Q: What part of the target's surface does this nanobody cover?

The target is a ferredoxin from Bacteroidota: MINITIIDQDNNEHKIELDENCGLNLMEVCKTNDIDVEGVCGGMALCATCHCLVESNHKLEKKQDAEIAMLNQCFNLEKNSRLSCQIQVSKEIDGLNIRLIGDY

The starting nanobody is: QVKLEESGGGLVQAGGSLRLSCAASGSIFTLLEMGWFRQAPGKEREFVADIRGIRGITYYADSVKGRFTIYRDNYKNTVYLQMNSLKPEDTAVYYCNAYDFADEEDYWGQGTQVTVSS

Backbone model:
């Protein structure tokens, strides 16, 4: 079991315990925990609504070209920006803190 | 490896203008943020301005808002800092910064001196 923290767009903190082998990405974790991931994007592709900030000090898997291209189009891009749909649940993310932004 | 080449610094009287340039080479596709920091003698390096993403969203330190303008030429992979209404307090070494999103590293130029005389 691992623990992660998700801060939603209303600044509410969600502490979630997960099976590290559940096979979900973090966007799917949000949906299964009823955390609102509806961004300001209004009907844009699901990955565009996945924009989050990694606020903990983890070495995540390298971004693929598609993720970089999508992030490059975001309005609120920060150095610690990732797409939550590109972060897989694994032992390596135990203690992860993310903040949902929900760009389009 | 990203390489940054700065130019445009110099000596100017208060109220004057300068334009700094920073040309980037290397892996340009992964550059998501370019900007400027400055460091005066005996002070910590401070943020001045940056420009982010393909949409070119700009951010400024409060101390330079309305006087400095950051913009870029994507064809030349060059970021500019137009500095107007310069004050002696703007005297510093100005460093170009670029963040490479793929390797998650900051790259810095060598710095260019800007000196504003009263």
């Amino acid at each position: 079991m691992i623990n992660i923290t998700i801060i939603d767009q209303d600044n509410n903190e969600h502490k979630i315990e997960l099976d590290e082998n559940c096979g979900l990405n973090l966007m799917e974790v949000c949906k299964t925990n009823d955390i609102d991931v509806e961004g300001v994007c209004g009907g844009m592709a699901l990955c565009a609504t996945c924009h989050c900030l990694v606020e903990s000090n983890h070495k995540l898997e390298k971004k693929q070209d598609a993720e970089i291209a999508m992030l490059n189009q975001c309005f609120n891009l920060e150095k610690n920006s990732r797409l939550s749909c590109q972060i897989q649940v694994s032992k390596e993310i135990d203690g992860l803190n993310i903040r949902l932004i929900g760009d389009y | 490896q990203v390489k940054l080449e700065e130019s445009g610094g110099g000596l100017v009287q208060a109220g004057g203008s300068l334009r700094l340039s920073c040309a980037a080479s290397g892996s340009i596709f992964t550059l998501l943020e370019m900007g400027w920091f400055r460091q005066a003698p005996g002070k910590e390096r401070e943020f001045v301005a940056d420009i982010r993403g393909i949409r070119g969203i700009t951010y400024y330190a409060d101390s330079v808002k309305g006087r400095f303008t950051i913009y870029r030429d994507n064809y030349k992979n060059t970021v500019y800092l137009q500095m107007n209404s310069l004050k002696p307090e703007d005297t510093a070494v100005y460093y170009c910064n670029a963040y490479d999103f793929a390797d998650e590293e900051d790259y810095w130029g060598q710095g260019t001196q800007v000196t504003v005389s009263s």

A: It covers a helix bearing target I68, L71, N72 and Q73, the following loop with F75, L77, E78 and K79, and nearby K63 and S81. The patch mixes exposed hydrophobic side chains with charged ones. Numbering is sequential along each chain, not an antibody scheme. Every structure and every effect on binding described here is predicted by computation, not measured.

Q: The first round is L32R+Y99L on the nanobody. What happens?

A: Predicted affinity is much lower. In the starting design, L32 in CDR1 rests against target N72 and L77, while Y99 in CDR3 lies against target K79 and hydrogen-bonds to its backbone. Arginine brings charge to a partly hydrophobic spot, and leucine has no hydroxyl. Either could matter, but the variant has no reliable pose to show which.

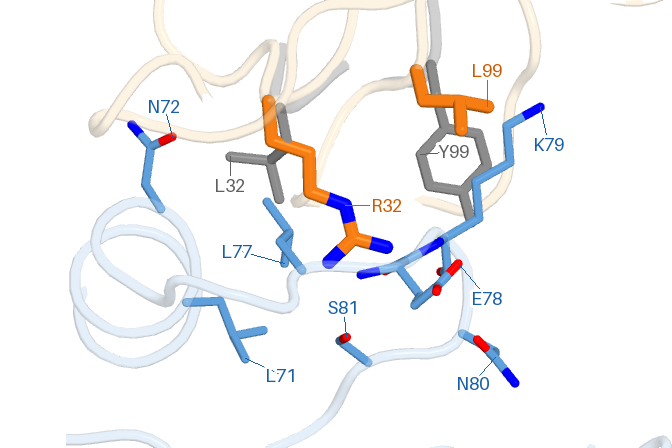
L32R+Y99L laid onto the earlier pose near target L71, N72, L77 and K79, with old side chains gray, new ones orange and target residues blue. Each close-up shows one of several predicted models, with close polar atoms joined by dashes; only those that persist from model to model count as bonds in the text.

Q: What about Y99W+D106Q?

A: This pair lowers predicted affinity. Both CDR3 residues meet target K79, with D106 forming a salt bridge. Glutamine gives up that charge and tryptophan needs more room, though the new contacts are too uncertain to read.

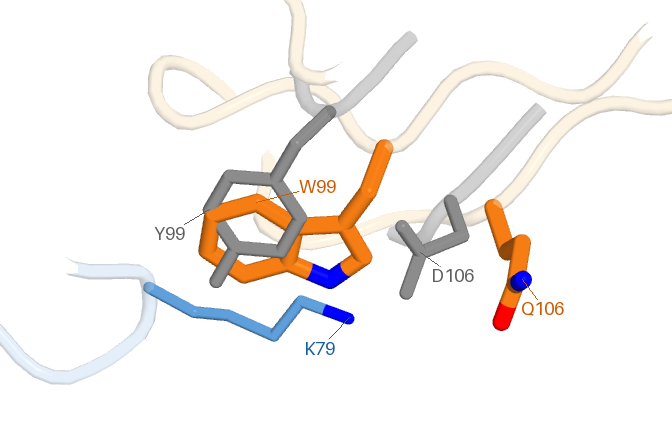
Y99W+D106Q beside target K79.

Q: And R52N+E104D?

A: Predicted affinity falls sharply. R52 in CDR2 pairs with target E78 and hydrogen-bonds to the backbone of target L77, while E104 in CDR3 pairs with target K63. Both replacements are shorter and may fail to reach, but no dependable pose emerges.

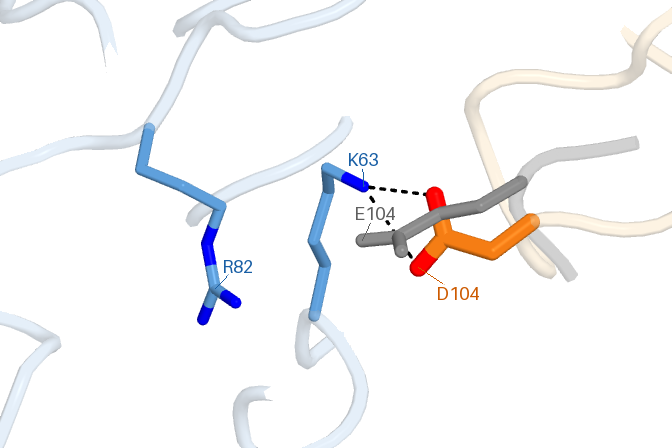
E104D near target K63 and R82.

Q: How does F101L fare?

A: It gives lower predicted affinity. The F101 ring in CDR3 sits among target K63, L71, L77, K79 and S81. The variant cannot be placed with confidence, but this single substitution suggests that a smaller hydrophobic group cannot stand in for the broad ring.

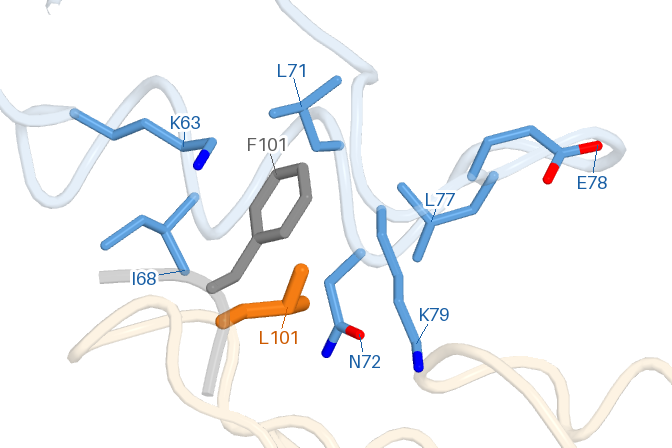
F101L among target K63, L71, L77 and K79.

Q: What does D100N+A102E do?

A: Predicted affinity is much higher, and this becomes the current lead. In CDR3, A102 only grazes target K62 and I68. E102 lies against both and forms a salt bridge with K62, although it also approaches the like-charged target D65. Position 100 has no stable contact before or after. Binder L32 gains target I68 and L71, while binder F101 stops packing against target K63. This round cannot divide the credit between the substitutions.

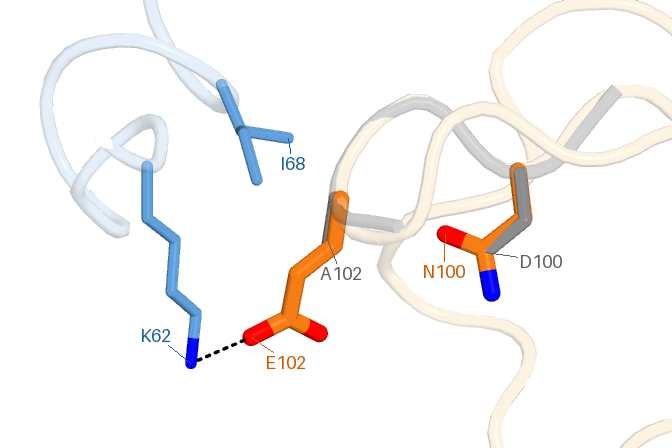
D100N+A102E with target K62 and I68.

Q: What comes of R55S+I57S?

A: The result is far lower predicted affinity. Both CDR2 side chains cover target F75, and R55 also hydrogen-bonds to the backbone of target Q73. Small, polar serines would probably leave that ring exposed, though the variant's pose is unresolved.

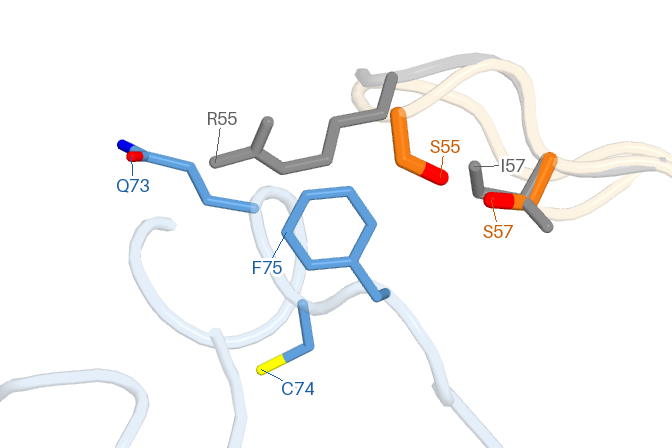
R55S+I57S laid onto the earlier pose near target Q73, C74 and F75.

Q: And E33F?

A: Predicted affinity rises, so F33 joins N100 and E102 in the current lead. E33 in CDR1 touches target K79 without a salt bridge, whereas phenylalanine spreads across target L77, E78 and K79. A ring can cover leucine and the carbon stems of charged residues, which plausibly outweighs binder F101 losing target K79 and binder E102 losing target I68.

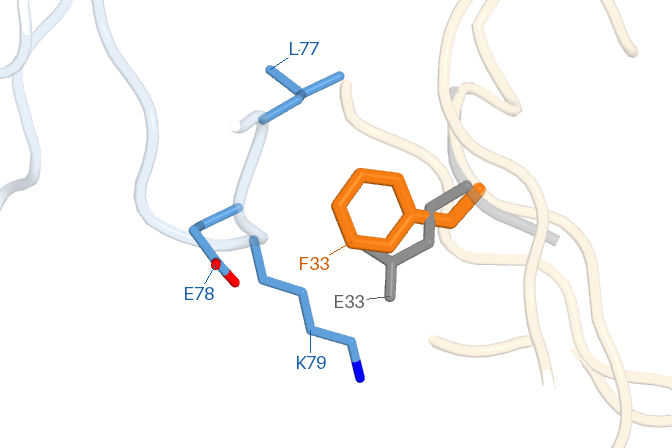
E33F against target L77, E78 and K79.

Q: What is the effect of L32W?

A: Predicted affinity drops. L32 nestles among target I68, L71, N72 and L77, but tryptophan keeps only N72. Binder T30 loses target I68, and binder I54 loses its Q73 contact and a hydrogen bond to N72. New hydrogen bonds, from binder Y59 to the target F75 backbone and binder N97 to target K79, do not compensate. The bulky ring seems to shift the interface.

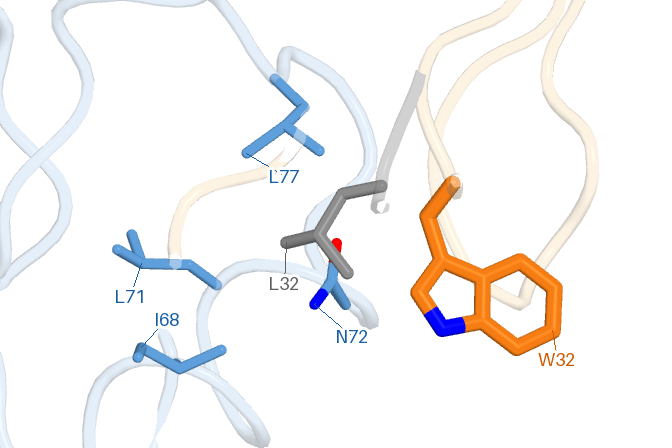
L32W with target I68, L71, N72 and L77.

Q: How about G53Y+Y99T?

A: Together they make predicted affinity much lower. G53 in CDR2 just brushes target N72, so tyrosine may not fit, and threonine removes the ring lying against target K79. Without a trustworthy pose, both explanations are tentative.

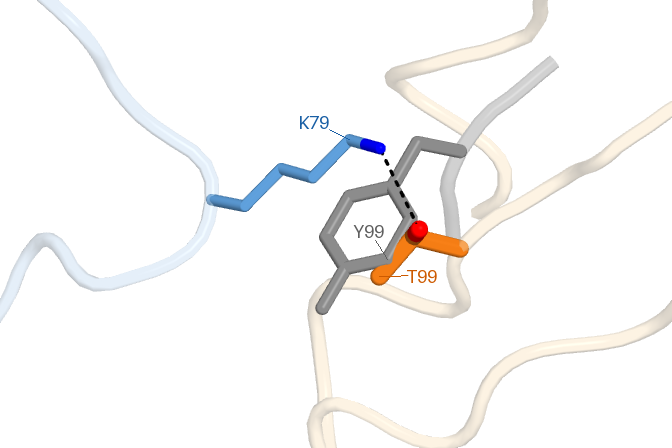
Y99T beside target K79.

Q: What happens with E104G?

A: Predicted affinity is lower. The salt bridge to target K63 disappears, glycine makes no lasting contact, and binder F101 slips off target E78. The charge pair appears useful, though glycine may also loosen CDR3.

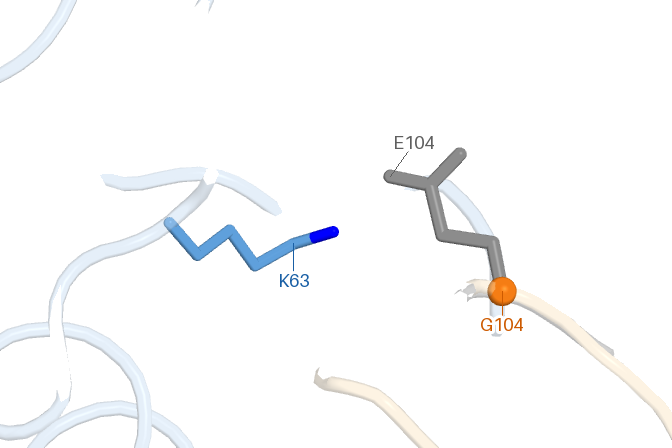
E104G near target K63.

Q: And Y99D+E102W?

A: There is a steep fall in predicted affinity. D99 still touches target K79, but W102 trades the salt bridge with target K62 for contact with I68. Binder T30 loses target I68, binder L32 loses target L71, and binder F101 loses its backbone hydrogen bond to target K63, despite new packing on K63 and K79. Either substitution could drive this rearrangement.

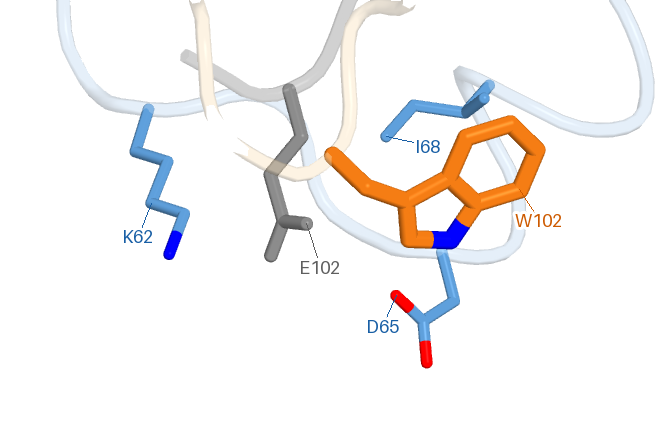
E102W near target K62, D65 and I68.

Q: What does G53Y+E102W give?

A: Much lower predicted affinity, with no clear binding pose. It puts a large ring beside target N72 and removes the acid facing target K62. Each substitution has appeared only in pairs, so neither can be blamed individually.

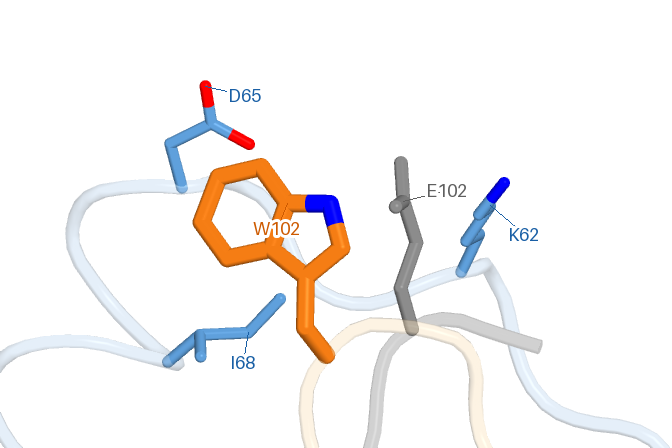
E102W with target K62, D65 and I68.

Q: What about Y99D alone?

A: Predicted affinity is far lower, so Y99D could by itself account for the fall with Y99D+E102W. An acid beside a lysine sounds attractive, yet D99 hardly reaches target K79. Binder E102 and E104 also lose their salt bridges to target K62 and K63, while binder N97 and F101 gain contacts with K79. Tyrosine may both cover the lysine's stem and hold CDR3 in position.

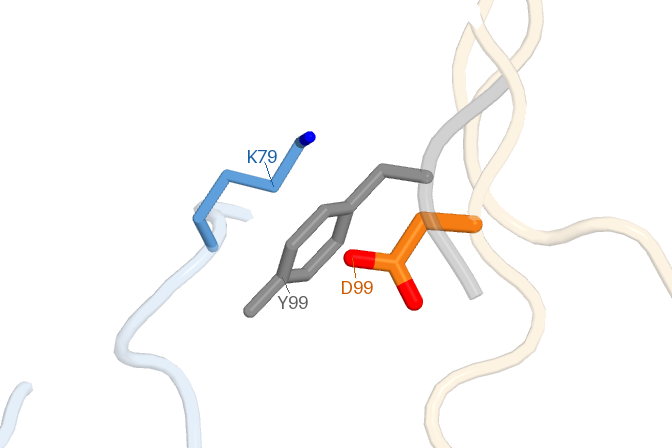
Y99D beside target K79.

Q: How does L32I+Y59I compare?

A: Its predicted affinity is lower than the current lead's. I32 keeps target N72 but loses I68, L71 and L77, and binder F101 moves from target E78 toward K63 and K79. Position 59 in CDR2 has no steady contact either way. Isoleucine's branching close to the backbone may fit poorly at 32, although Y59I could act indirectly.

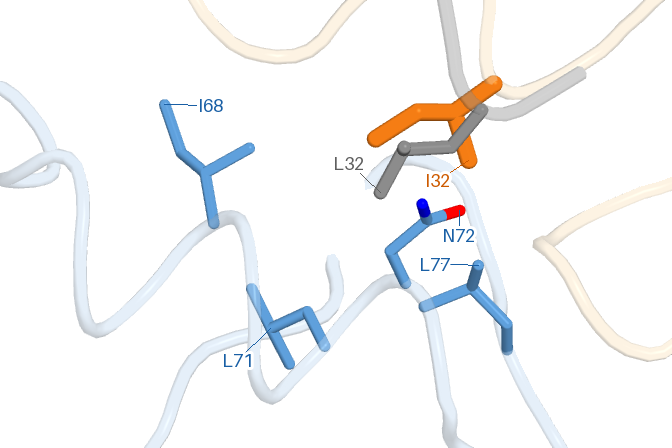
L32I among target I68, L71, N72 and L77.

Q: And T30Y+R55W?

A: Predicted affinity is about unchanged, and the current lead stays. In CDR1, Y30 keeps threonine's contact with target I68 and adds packing and a hydrogen bond with target D65. W55 preserves the hydrogen bond to the target Q73 backbone and the contact with F75, and also leans on Q73. The added contacts bring no net gain, for reasons they do not reveal.

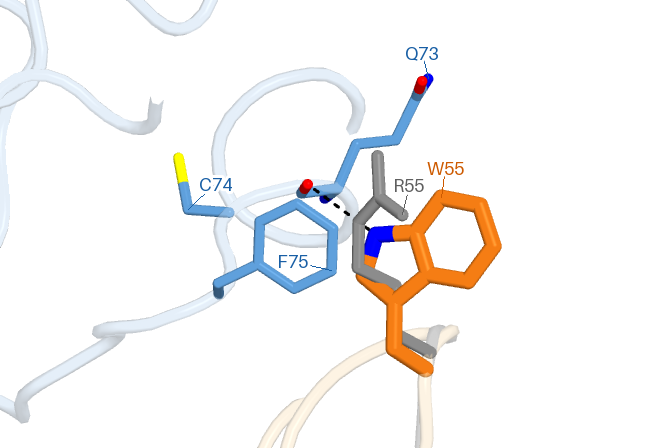
R55W near target Q73, C74 and F75.

Q: What follows from F101L+D106Y?

A: Predicted affinity goes down a great deal. L101 keeps the backbone hydrogen bond to target K63 but leaves L77 and E78 for K63, L71 and K79. Y106 touches target K79 without aspartate's salt bridge, and binder L32 loses target I68 and L71. F101L was unfavorable alone in the starting design, so it probably contributes, perhaps along with the lost charge pair.

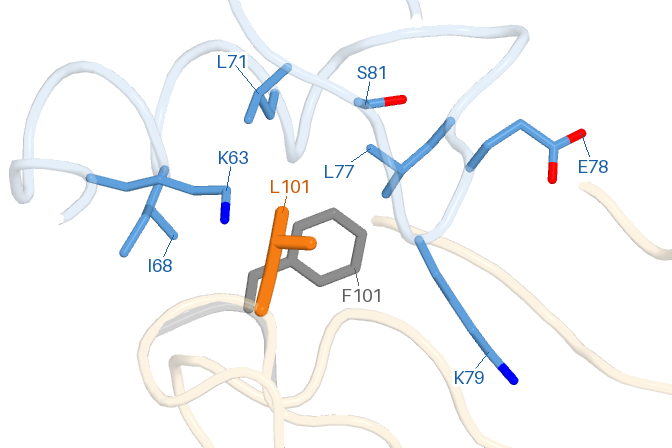
F101L among target K63, L71, L77, E78 and K79.

Q: What does G53A do?

A: It lowers predicted affinity. Alanine presses against target N72, which glycine only skims, and no contact is lost. The contacts do not explain the drop. The loop may need glycine's small size or backbone freedom, which would also fit the G53Y pairs.

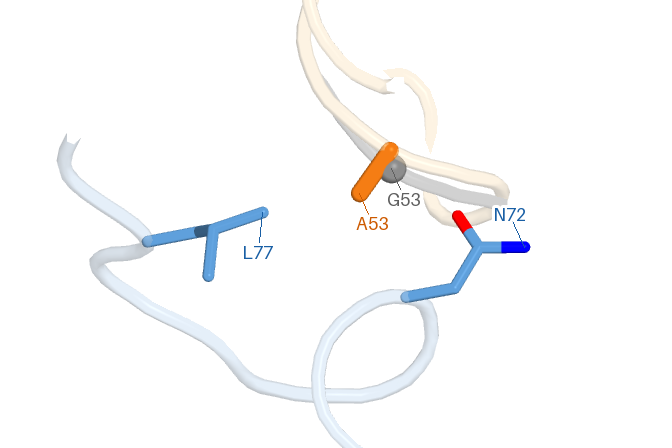
G53A near target N72 and L77.

Q: And E102A?

A: Predicted affinity stays about level, and the current lead is kept. Alanine only grazes target I68 and gives up the salt bridge with K62, but it also removes the like charge near D65, so the effects may cancel. Binder F101 loses target E78. The earlier gain may therefore owe much to D100N, although that substitution is never tried alone and F33 has arrived since.

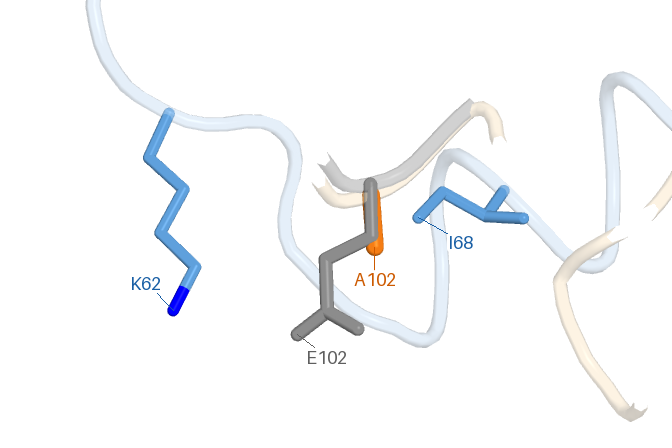
E102A near target K62 and I68.

Q: Which design is best overall?

A: The one carrying E33F+D100N+A102E, with a confidently modelled interface and much higher predicted affinity than the start: QVKLEESGGGLVQAGGSLRLSCAASGSIFTLLFMGWFRQAPGKEREFVADIRGIRGITYYADSVKGRFTIYRDNYKNTVYLQMNSLKPEDTAVYYCNAYNFEDEEDYWGQGTQVTVSS

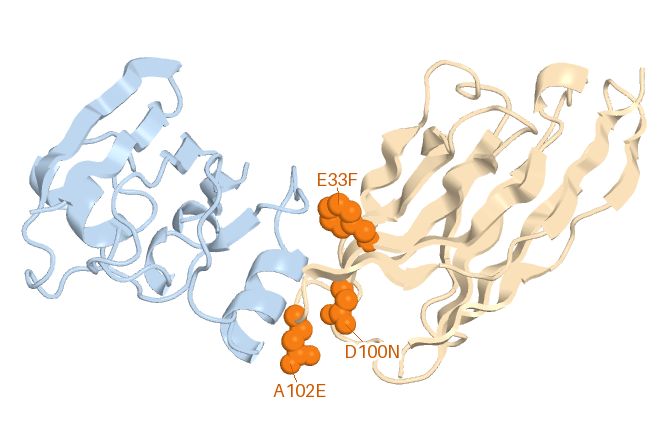
The final complex, with the target pale blue, the binder pale orange and the side chains changed from the start as orange spheres.

Q: What does this target want from a binder?

A: The predictions favor close-fitting hydrophobic cover around target L77: leucine at binder position 32, reaching I68 and L71 as well, and phenylalanines at 33 and 101. They favor tyrosine at 99 against target K79 and glycine at 53, next to I54, whose backbone hydrogen-bonds to target N72.

Around this core, they favor an acid at binder 104 for target K63. On the weaker evidence of paired substitutions, they also favor D106 for target K79, R52 for target E78, and large side chains in CDR2 over target F75. N100 is worth keeping despite its lack of direct contact, while 102 accepts glutamate or alanine, and 30 and 55 tolerate aromatic rings together.

They argue against reshaping position 32, enlarging 53, shrinking the rings at 99 and 101, or assuming that an extra contact or a nearby opposite charge will raise predicted affinity.